Antibody Fv against a bacterial XRE-family regulator: mutation notes

The surface covered by this binder is a mostly helical face of an XRE family transcriptional regulator from Bacteria, with loop residues at its edges. It mixes greasy patches with charged side chains of both signs, so a good binder has to satisfy both. XRE-family proteins typically bind DNA through a helix-turn-helix domain. The binder is an antibody Fv, made of a heavy-chain variable domain (VH) and a light-chain variable domain (VL).

Target: MRRTASYNEELSQRLRRPAYAREFIASLMVGDDGLSAEDALRQTIQIMGVKEFAALTGVPSSNLVAFVKGRRSLKPETLDQLLKPFKLRTRIILEKAS

Starting design: VH: EVQLVESGGGLVQPGGSLRLSCAASGFDIYDYAMHWVRQAPGKGLEWVGWIDTEGGDTDYADSVKGRFTISADTSKNTAYLQMNSLRAEDTAVYYCARGLIKHRYWGQGTLVTVSS VL: DIQMTQSPSSLSASVGDRVTITCRASQDIIFLLAWYQQKPGKAPKLLIYSASGLQSGVPSRFSGSGSGTDFTLTISSLQPEDFATYYCQQSYSSRTTFGQGTKVEIK

Predicted starting complex, target first:
Amino acid sequence: MRRTASYNEELSQRLRRPAYAREFIASLMVGDDGLSAEDALRQTIQIMGVKEFAALTGVPSSNLVAFVKGRRSLKPETLDQLLKPFKLRTRIILEKAS
Amino acid sequence: EVQLVESGGGLVQPGGSLRLSCAASGFDIYDYAMHWVRQAPGKGLEWVGWIDTEGGDTDYADSVKGRFTISADTSKNTAYLQMNSLRAEDTAVYYCARGLIKHRYWGQGTLVTVSS
Amino acid sequence: DIQMTQSPSSLSASVGDRVTITCRASQDIIFLLAWYQQKPGKAPKLLIYSASGLQSGVPSRFSGSGSGTDFTLTISSLQPEDFATYYCQQSYSSRTTFGQGTKVEIK
């Protein structure tokens, strides 16, 4: 992982506020082209910084790098652990089949 | 039921001072950034400044830095804009807005006129 | 500070026209761009957030697109109530800034 001039420390700090993170993640998921919750979280980790997110959650950086690269899907329980600092959790919603 | 209500606008002479209030209801300002935005007659929107109510951090547009101070009283759920050393170019409608990523909620605005 | 440049500054259009307004940021702001509509004497009204998210209660003829530095607001079929001034705003920095505005007038 490389931090460049485009890395926004101020935005990273805002993402560590739960209300901001919830809005940010939700914004990534809206619309026809919206990301899945998993992909929205991947982008959020990427923008916050893997090291900063690892410190927030206690999850090893190597696991987060693998997740961000898209090579690994997470079990619901693990995804909930990553979302916990934002006071978010996942749930399965069943929709009517037409 | 989110609401922002500005007050405190009026006529003031150049060099004078005025304090604007932004009373919030329907949410806790501690959880959000609060922004002041102004609009001179016939002109566009100009960001004035911001407060992160959790940490108390502020920042200001260069045009007002050193003359305006933003504060908040979370116990009253109210943000303030203290305006000192007012100039004619500060004449505008002043809005407060709640802002994290988007500013869905704005106050109605309060007019400040700086004139002799 | 991040400068937001809107184009055009004004335009004349007829009811039913497709209207396109652009906004260019002086640096990469990813998707942290909002569009507002303002009518005289009123506070700005949020239309589009996060470049392409349609705010609740806003008609679907409004759409936003773009990322990075170049963003577009589109009104697919202009209605009489759409004659207003439109502003873009970046929130990539907490020192948020607005474009200069685009006035949409009746032809």
């Amino acid at each position: 992982m490389r931090r460049t001039a485009s890395y926004n420390e101020e935005l990273s700090q805002r993402l560590r506020r739960p209300a901001y993170a919830r809005e940010f993640i939700a914004s990534l998921m809206v619309g026809d082209d919206g990301l899945s919750a998993e992909d929205a979280l991947r982008q959020t980790i990427q923008i916050m910084g893997v090291k900063e997110f690892a410190a927030l959650t206690g999850v090893p950086s190597s696991n987060l790098v693998a997740f961000v690269k898209g090579r690994r899907s997470l079990k619901p329980e693990t995804l909930d652990q990553l979302l916990k600092p934002f006071k978010l959790r996942t749930r399965i919603i069943l929709e009517k089949a037409s | 039921e989110v609401q922002l209500v500005e007050s405190g606008g009026g006529l003031v002479q150049p060099g004078g001072s005025l304090r604007l209030s932004c009373a919030a209801s329907g949410f806790d300002i501690y959880d959000y950034a609060m922004h002041w935005v102004r609009q001179a007659p016939g002109k566009g929107l100009e960001w004035v400044g911001w407060i992160d109510t959790e940490g108390g951090d502020t920042d200001y547009a260069d045009s007002v830095k050193g003359r305006f101070t933003i504060s908040a009283d979370t116990s009253k759920n109210t943000a303030y804009l203290q305006m000192n050393s007012l100039r004619a170019e500060d004449t505008a409608v002043y809005y407060c807005a709640r802002g994290l990523i988007k500013h869905r909620y704005w106050g109605q605005g309060t007019l400040v006129t700086v004139s002799s | 500070d991040i400068q937001m440049t809107q184009s055009p500054s004004s335009l004349s259009a007829s009811v039913g026209d497709r209207v396109t307004i652009t906004c260019r940021a002086s640096q990469d702001i990813i998707f942290l761009l909002a569009w507002y509509q303002q009518k005289p004497g009123k506070a700005p009204k949020l239309l589009i957030y996060s470049a392409s998210g349609l705010q609740s209660g806003v008609p679907s003829r409004f759409s936003g697109s773009g990322s990075g530095t170049d963003f577009t607001l589109t009104i697919s079929s202009l209605q009489p109530e759409d004659f207003a001034t439109y502003y873009c705003q970046q929130s990539y920095s907490s020192r948020t800034t607005f474009g200069q505005g685009t006035k949409v007038e009746i032809k």

Residues are numbered sequentially along each chain as shown, not by an antibody scheme. Structures and outcomes alike are computed, not measured: each binding change reflects how well a structure prediction model rates that variant's interface. Whether any of these designs really binds is unknown.

In the starting design, VH reaches target Arg17 with the acidic CDR-H2 residues Asp52 and Glu54, while Leu100 and Ile101 in CDR-H3 cover target Tyr20 and Glu23. VL lays Phe31 and Leu32 of CDR-L1 against target Phe24, and its CDR-L3 runs along target Asn8, Glu10, Leu11 and Arg14. This is the first best design so far.

The first mutant carries VH Gly55→Glu in CDR-H2 with VL Gly53→Thr in CDR-L2 and Tyr92→Leu in CDR-L3. It ranks far worse, and the starting design stands. Tyr92 had been a busy residue, bonding to the backbone of target Ser6, making backbone hydrogen bonds to Asn8 and Arg14, and resting on Asn8 and Leu11. The two glycines did little. In the mutant the model finds no placement it trusts, so no new contacts can be read. Leu cannot replace the bond made by the Tyr side chain, which may contribute.

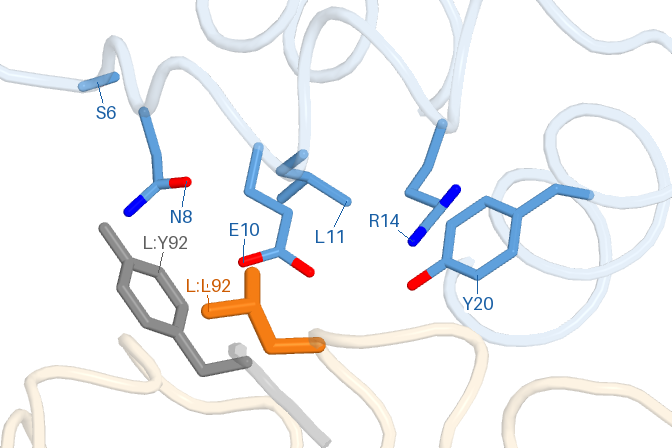
Close-up of VL Tyr92→Leu, with the old side chain in gray, the new one in orange, and target residues Ser6, Asn8, Glu10, Leu11, Arg14 and Tyr20 in blue. In every panel, a dashed line is a polar contact in that particular model; the text goes by what most predictions agree on, which may be fewer bonds.

The next mutant joins VH Leu100→Phe in CDR-H3 with VL Leu32→Tyr in CDR-L1 and Tyr92→Asn in CDR-L3. The calculation strongly disfavors it, and the best design so far is unchanged. Leu100 had covered target Ala19, Tyr20 and Glu23, and Leu32 had nestled against Leu11 and Phe24. The predicted complex loses its definition, so the three mutations cannot be told apart. One plausible cost is that Asn is smaller and more polar than Tyr, a poor swap beside Leu11.

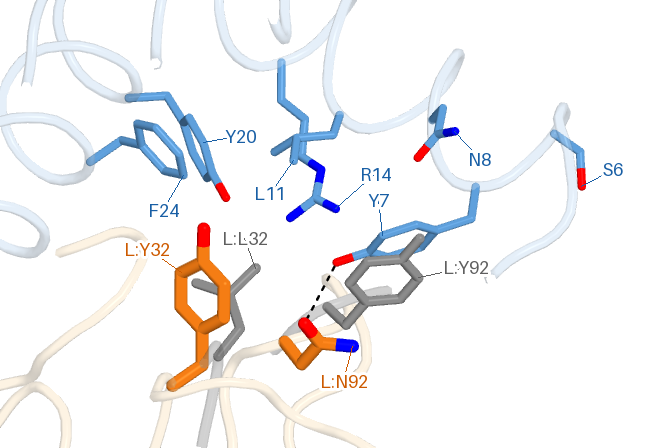
Close-up of VL Tyr92→Asn and Leu32→Tyr, with target residues Ser6, Tyr7, Asn8, Leu11, Arg14, Tyr20 and Phe24.

Three VL mutations come next: Ile30→Arg and Phe31→Tyr in CDR-L1, and Ser91→Gly in CDR-L3. This mutant is predicted to bind far more weakly, and none of its changes is kept. Ile30 had only grazed target Leu11 and Ile47, Phe31 had sat on Phe24 and Leu28, and Ser91 had made a backbone hydrogen bond to Arg14. No reliable arrangement replaces these. Putting a charged Arg near Leu11 and Ile47 probably suits that greasy spot badly.

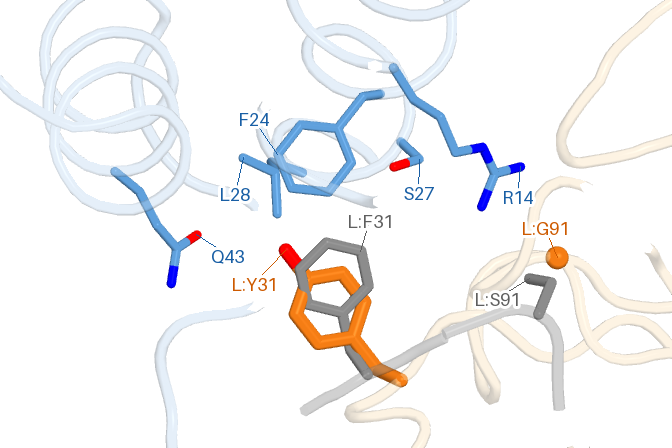
Close-up of VL Phe31→Tyr and Ser91→Gly, with target residues Arg14, Phe24, Ser27, Leu28 and Gln43.

Another mutant combines VH Lys102→Ser in CDR-H3 with VL Ser50→Tyr in CDR-L2 and Tyr92→Phe in CDR-L3. It ranks worse, so the starting design is still the one to beat. Phe92 keeps the backbone hydrogen bonds to target Asn8 and Arg14 and the contact with Leu11, but drops the side-chain bond to the backbone of Ser6. Tyr50 trades a hydrogen bond to Ser27 for broad contact with Phe24, Ser27 and Leu28. Lys102 gives up a light touch on Glu23, and VH Glu54 loses its salt bridge with Arg17. The added greasy contact apparently does not repay the lost polar ones.

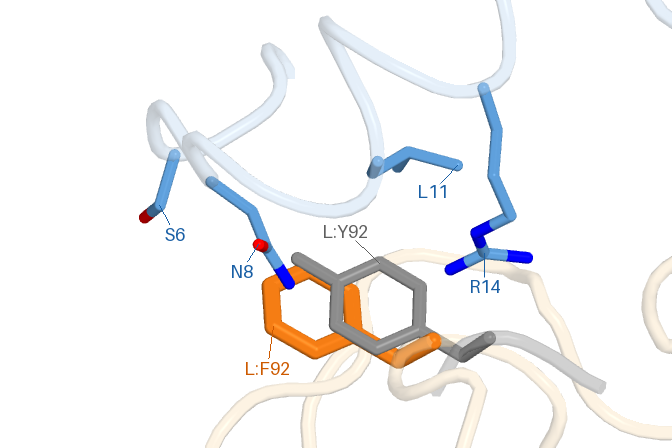
Close-up of VL Tyr92→Phe, with target residues Ser6, Asn8, Leu11 and Arg14.

VH Gly55→Glu in CDR-H2 and Leu100→Trp in CDR-H3 are then paired with VL Tyr92→Leu in CDR-L3. This mutant is favored by the calculation and becomes the best design so far, carrying all three mutations forward. The binder settles differently on the target. Trp100 spreads over Arg14, Arg17, Ala19 and Tyr20 and adds a backbone hydrogen bond to Glu23; Glu55 lies against Arg17; Leu92 rests on Glu10 and Leu11 while its backbone bonds to Arg14. VH Glu54 exchanges its salt bridge with Arg17 for one with Arg22. The hydrogen bond from VL Ser50 to Ser27 is lost. Trp's larger aromatic surface may help, but the mutations arrive together, and two of them also appeared in the first mutant, which fared badly.

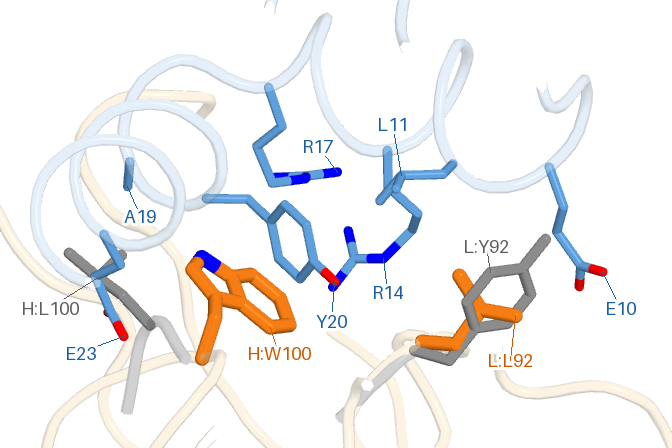
Close-up of VL Tyr92→Leu and VH Leu100→Trp, with the old binder laid onto the new pose and target residues Glu10, Leu11, Arg14, Arg17, Ala19, Tyr20 and Glu23.

On this new background, a mutant brings VH Glu55→Thr in CDR-H2, VL Ile30→Gln in CDR-L1 and VL Leu92→Glu in CDR-L3. It ranks far worse, and the best design so far keeps its residues. Glu55 had leaned on target Arg17, Ile30 on Asn8 and Leu11, and Leu92 on Glu10 and Leu11. The model no longer commits to a binding mode. A Glu at position 92 would put negative charge close to target Glu10, a likely penalty.

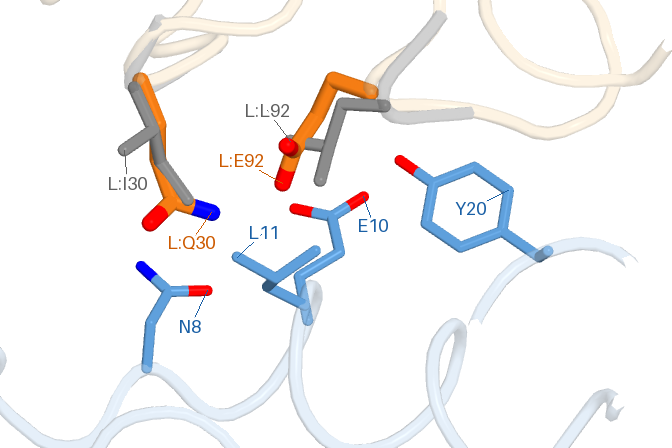
Close-up of VL Leu92→Glu and Ile30→Gln, with the variant laid onto the earlier design's pose and target residues Asn8, Glu10, Leu11 and Tyr20.

VH Asp57→Trp in CDR-H2 is tested with VL Ser93→Gly and Ser94→Pro in CDR-L3. The outcome is a large predicted loss, and nothing is carried forward. Asp57 had formed a salt bridge with target Arg17, whereas the two serines only brushed Arg14. The variant's interface cannot be read with confidence. Trp has no charge to offer Arg17, which may account for part of the loss, though the proline and glycine could also disturb the loop.

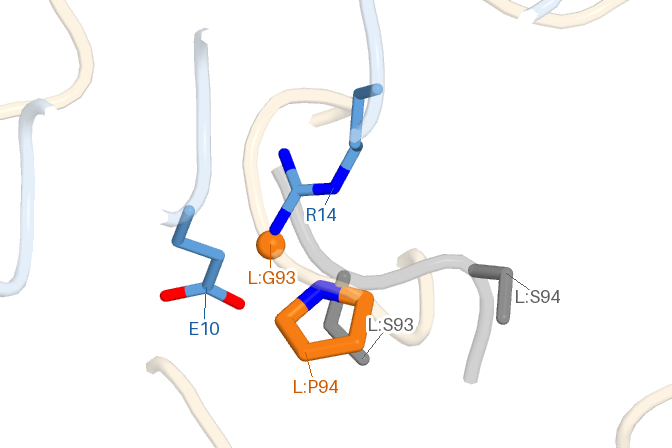
Close-up of VL Ser94→Pro and Ser93→Gly, with target residues Glu10 and Arg14.

The following mutant has VH Asp57→Glu in CDR-H2, VH Trp100→Lys in CDR-H3 and VL Ser91→Asp in CDR-L3. It is strongly disfavored, leaving the best design so far in place. Trp100 had covered Arg14, Arg17, Ala19 and Tyr20, and Ser91 had made a backbone hydrogen bond to Tyr20. The model offers no dependable picture of what follows. Lys would bring positive charge toward two target arginines, a probable source of repulsion; Glu57 keeps the charge of Asp, so its share is unclear.

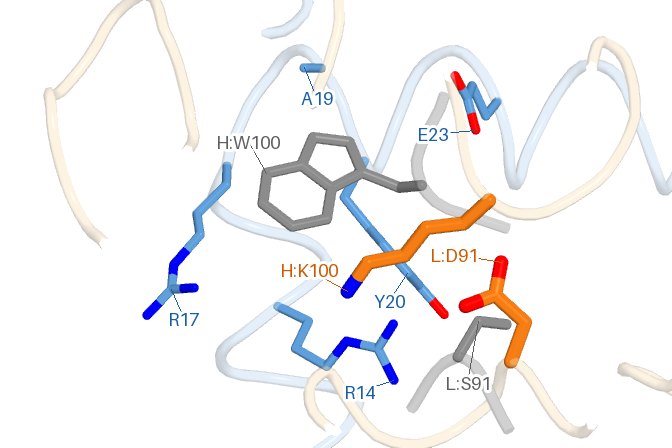
Close-up of VH Trp100→Lys and VL Ser91→Asp, with target residues Arg14, Arg17, Ala19, Tyr20 and Glu23.

Two CDR-H3 mutations, VH Trp100→Leu and Lys102→Pro, are joined by VL Leu92→Arg in CDR-L3. Predicted binding is much weaker, and all three are dropped. The first returns position 100 to its starting residue; Lys102 had made only light contact with target Glu23; Leu92 had lain on Glu10 and Leu11. Confidence in the complex collapses. Leu is smaller than Trp and probably covers less of the Arg14 to Tyr20 surface, but its effect is not separated from the others.

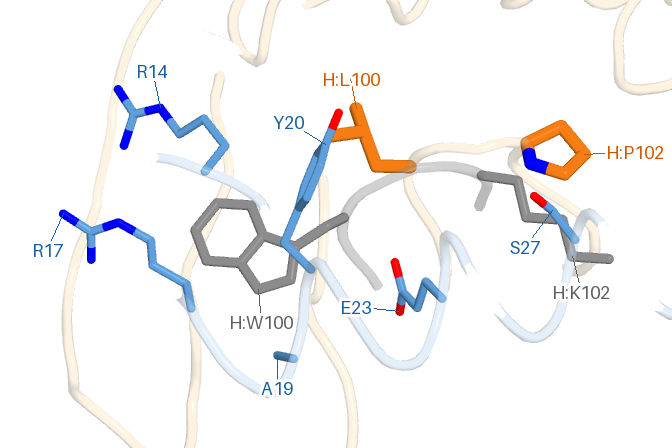
Close-up of VH Trp100→Leu and Lys102→Pro, with target residues Arg14, Arg17, Ala19, Tyr20, Glu23 and Ser27.

Here the mutations are all in VL: Ile30→Val in CDR-L1, Gly53→Thr in CDR-L2 and Ser91→Thr in CDR-L3. The mutant ranks better and becomes the best design so far, so all three stay. The new VL Val30 holds the same contacts with target Asn8 and Leu11 as Ile did. Thr53 reaches the target's own Val30, which Gly did not, and Thr91 preserves the backbone hydrogen bond to Tyr20. Elsewhere, VH Trp100 also touches Glu23, and VL Gln27 gains a hydrogen bond to Glu10. The extra side chain at position 53 may help, though no mutation is isolated.

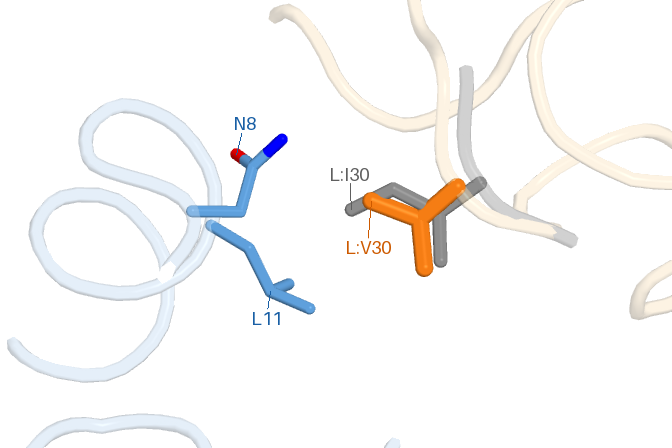
Close-up of VL Ile30→Val, with target residues Asn8 and Leu11.

VH Asp52→Glu in CDR-H2 and Gly99→Ser in CDR-H3 now meet VL Ser93→Thr in CDR-L3. The mutant is predicted to bind more weakly, and the best design so far holds. Glu52 keeps the salt bridge with target Arg17 and adds contact with Ala19; Thr93 gains contact with Glu10; Ser99 changes little. However, VH Glu55 and Trp100 both let go of Arg17, and VL Gln27 loses its bond to Glu10. The longer Glu may crowd its neighbors around Arg17.

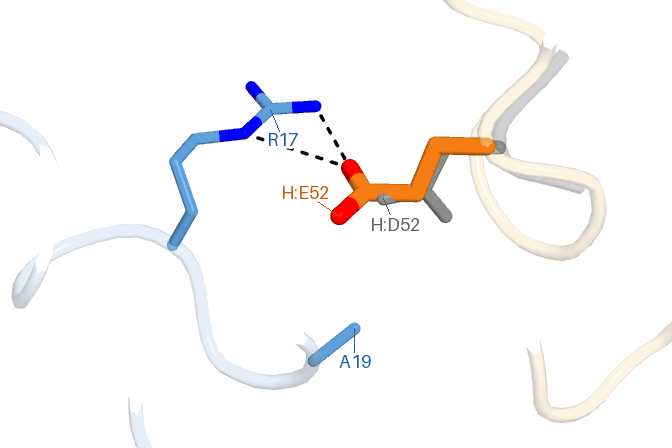
Close-up of VH Asp52→Glu, with target residues Arg17 and Ala19.

A further mutant contains VH Glu55→Gln in CDR-H2, VH Ile101→Phe in CDR-H3 and VL Ser94→Trp in CDR-L3. It ranks worse and is set aside. Gln55 still touches target Arg17 but not Pro18. Phe101 keeps its neighbors Tyr20, Glu23 and Phe24 and adds Ser27, while Trp94 spreads over Arg14, Arg17 and Tyr20. In exchange, VH Trp100 leaves Arg14 and Glu23, and the bond from VL Gln27 to Glu10 disappears. Bulky Trp94 perhaps competes with Trp100 for the same ground.

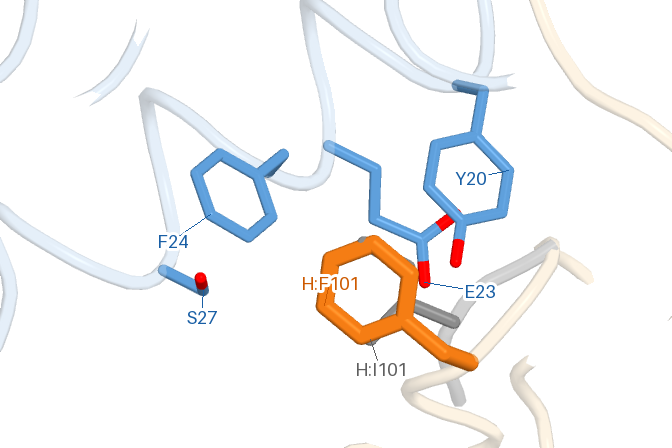
Close-up of VH Ile101→Phe, with target residues Tyr20, Glu23, Phe24 and Ser27.

VL alone changes again, with Leu32→Phe in CDR-L1, Tyr49→Phe in the framework and Thr53→Val in CDR-L2. The calculation disfavors this mutant, and the earlier residues remain. Phe32 still meets target Leu11 and Phe24, Phe49 sits more firmly on Ser27 and Val30, and Val53 keeps its contact with Val30. These local contacts do not explain the result. The visible losses are elsewhere: VH Trp100 leaves Arg14, VL Gln27 loses Glu10, and VL Val30 leaves Leu11.

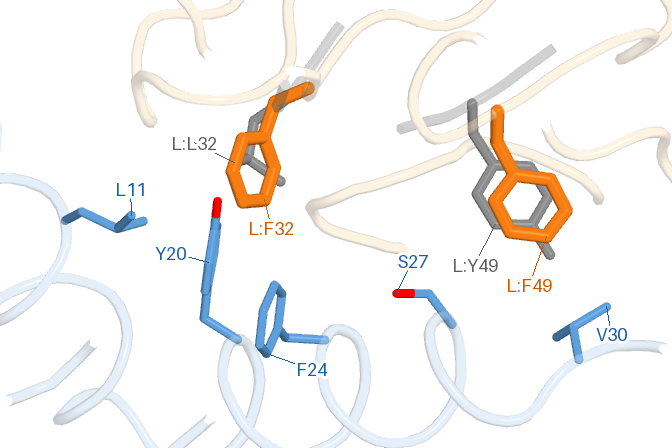
Close-up of VL Leu32→Phe and Tyr49→Phe, with target residues Leu11, Tyr20, Phe24, Ser27 and Val30.

Three VH mutations follow: Trp50→Leu and Asp52→Asn in CDR-H2, and Ile101→Val in CDR-H3. This mutant ranks about level with the best design so far, and is not adopted. Asn52 loses the salt bridge with target Arg17, and Val101 loses Phe24 while keeping Tyr20, Glu23 and its backbone hydrogen bond to Glu23. Glu55 appears to compensate, forming a salt bridge with Arg17 and a side-chain hydrogen bond to the backbone of Ala19.

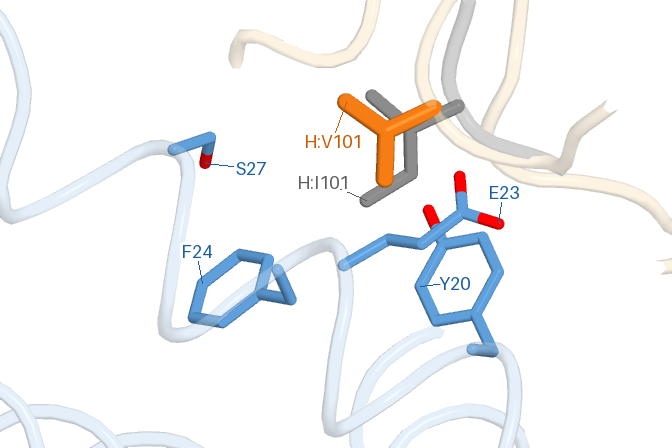
Close-up of VH Ile101→Val, with target residues Tyr20, Glu23, Phe24 and Ser27.

CDR-L3 takes three neighboring VL mutations together, Thr91→Val, Leu92→Asp and Ser93→Pro. The mutant ranks far worse, and the best design so far is retained. Thr91 had bonded to target Tyr20 through its backbone, and Leu92 had rested on Glu10 and Leu11 with a backbone hydrogen bond to Arg14. No trustworthy pose remains. Asp92 would place negative charge near Glu10, a likely problem, and the proline may disturb the loop as well.

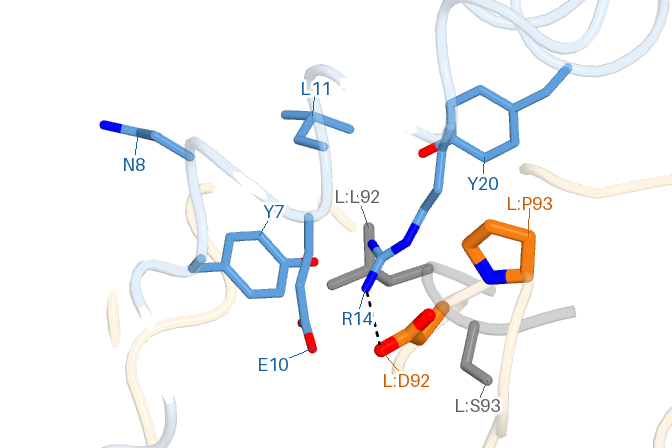
Close-up of VL Leu92→Asp and Ser93→Pro, with target residues Tyr7, Asn8, Glu10, Leu11, Arg14 and Tyr20.

The overall best is therefore the mutant that added VL Ile30→Val/Gly53→Thr/Ser91→Thr to the earlier VH Gly55→Glu/Leu100→Trp and VL Tyr92→Leu. It is predicted to bind far more tightly than the starting design, with a confidently modelled interface.

Best design: VH: EVQLVESGGGLVQPGGSLRLSCAASGFDIYDYAMHWVRQAPGKGLEWVGWIDTEEGDTDYADSVKGRFTISADTSKNTAYLQMNSLRAEDTAVYYCARGWIKHRYWGQGTLVTVSS VL: DIQMTQSPSSLSASVGDRVTITCRASQDIVFLLAWYQQKPGKAPKLLIYSASTLQSGVPSRFSGSGSGTDFTLTISSLQPEDFATYYCQQTLSSRTTFGQGTKVEIK

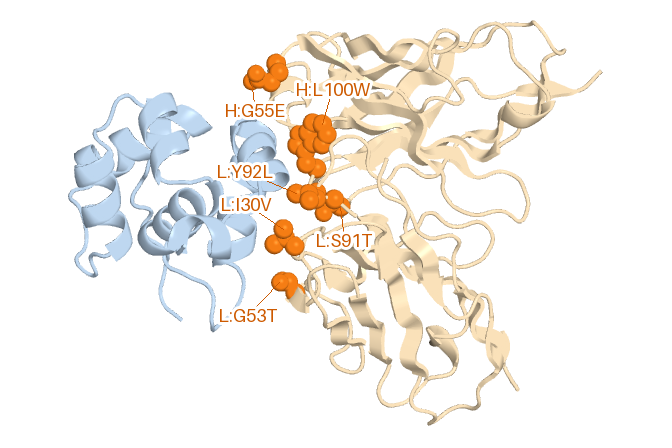
The whole final complex, with the target in pale blue, the binder in pale orange, and the side chains that differ from the start as orange spheres.

What this target wants, according to the predictions, is acidic side chains in CDR-H2 facing its basic residues. In the best design, VH Asp52 and Asp57 pair with Arg17, and Glu54 with Arg22 and Lys87, while Glu55 lies on Arg17 and Pro18. They are not equally indispensable: Asn52 is tolerated in a mutant where Glu55 picks up Arg17, and even the conservative Glu at 52 or 57 appears only in losing combinations.

In CDR-H3, the predictions favor a broad aromatic Trp at VH 100 over the Arg14 to Glu23 stretch; Lys and Leu there both fall in mutants that do far worse. Position 101 wants a mid-sized greasy residue against Tyr20 and Glu23, with Ile and Val about equal in context and Phe part of a weaker mutant.

On VL, position 92 favors Leu beside Leu11, but only on the background with Trp100, and charged replacements always accompany large losses. Position 30 favors a compact greasy residue such as Val or Ile over Arg or Gln. Leu32 and Phe31 are best left alone on present evidence, and Thr53 is a modest addition near the target's Val30. Position 91 works through its backbone, so Ser or Thr serves, while proline at 93 or 94 is worth avoiding. Because the mutations were always tested in groups, each of these lessons is a lead to check singly, not a settled rule.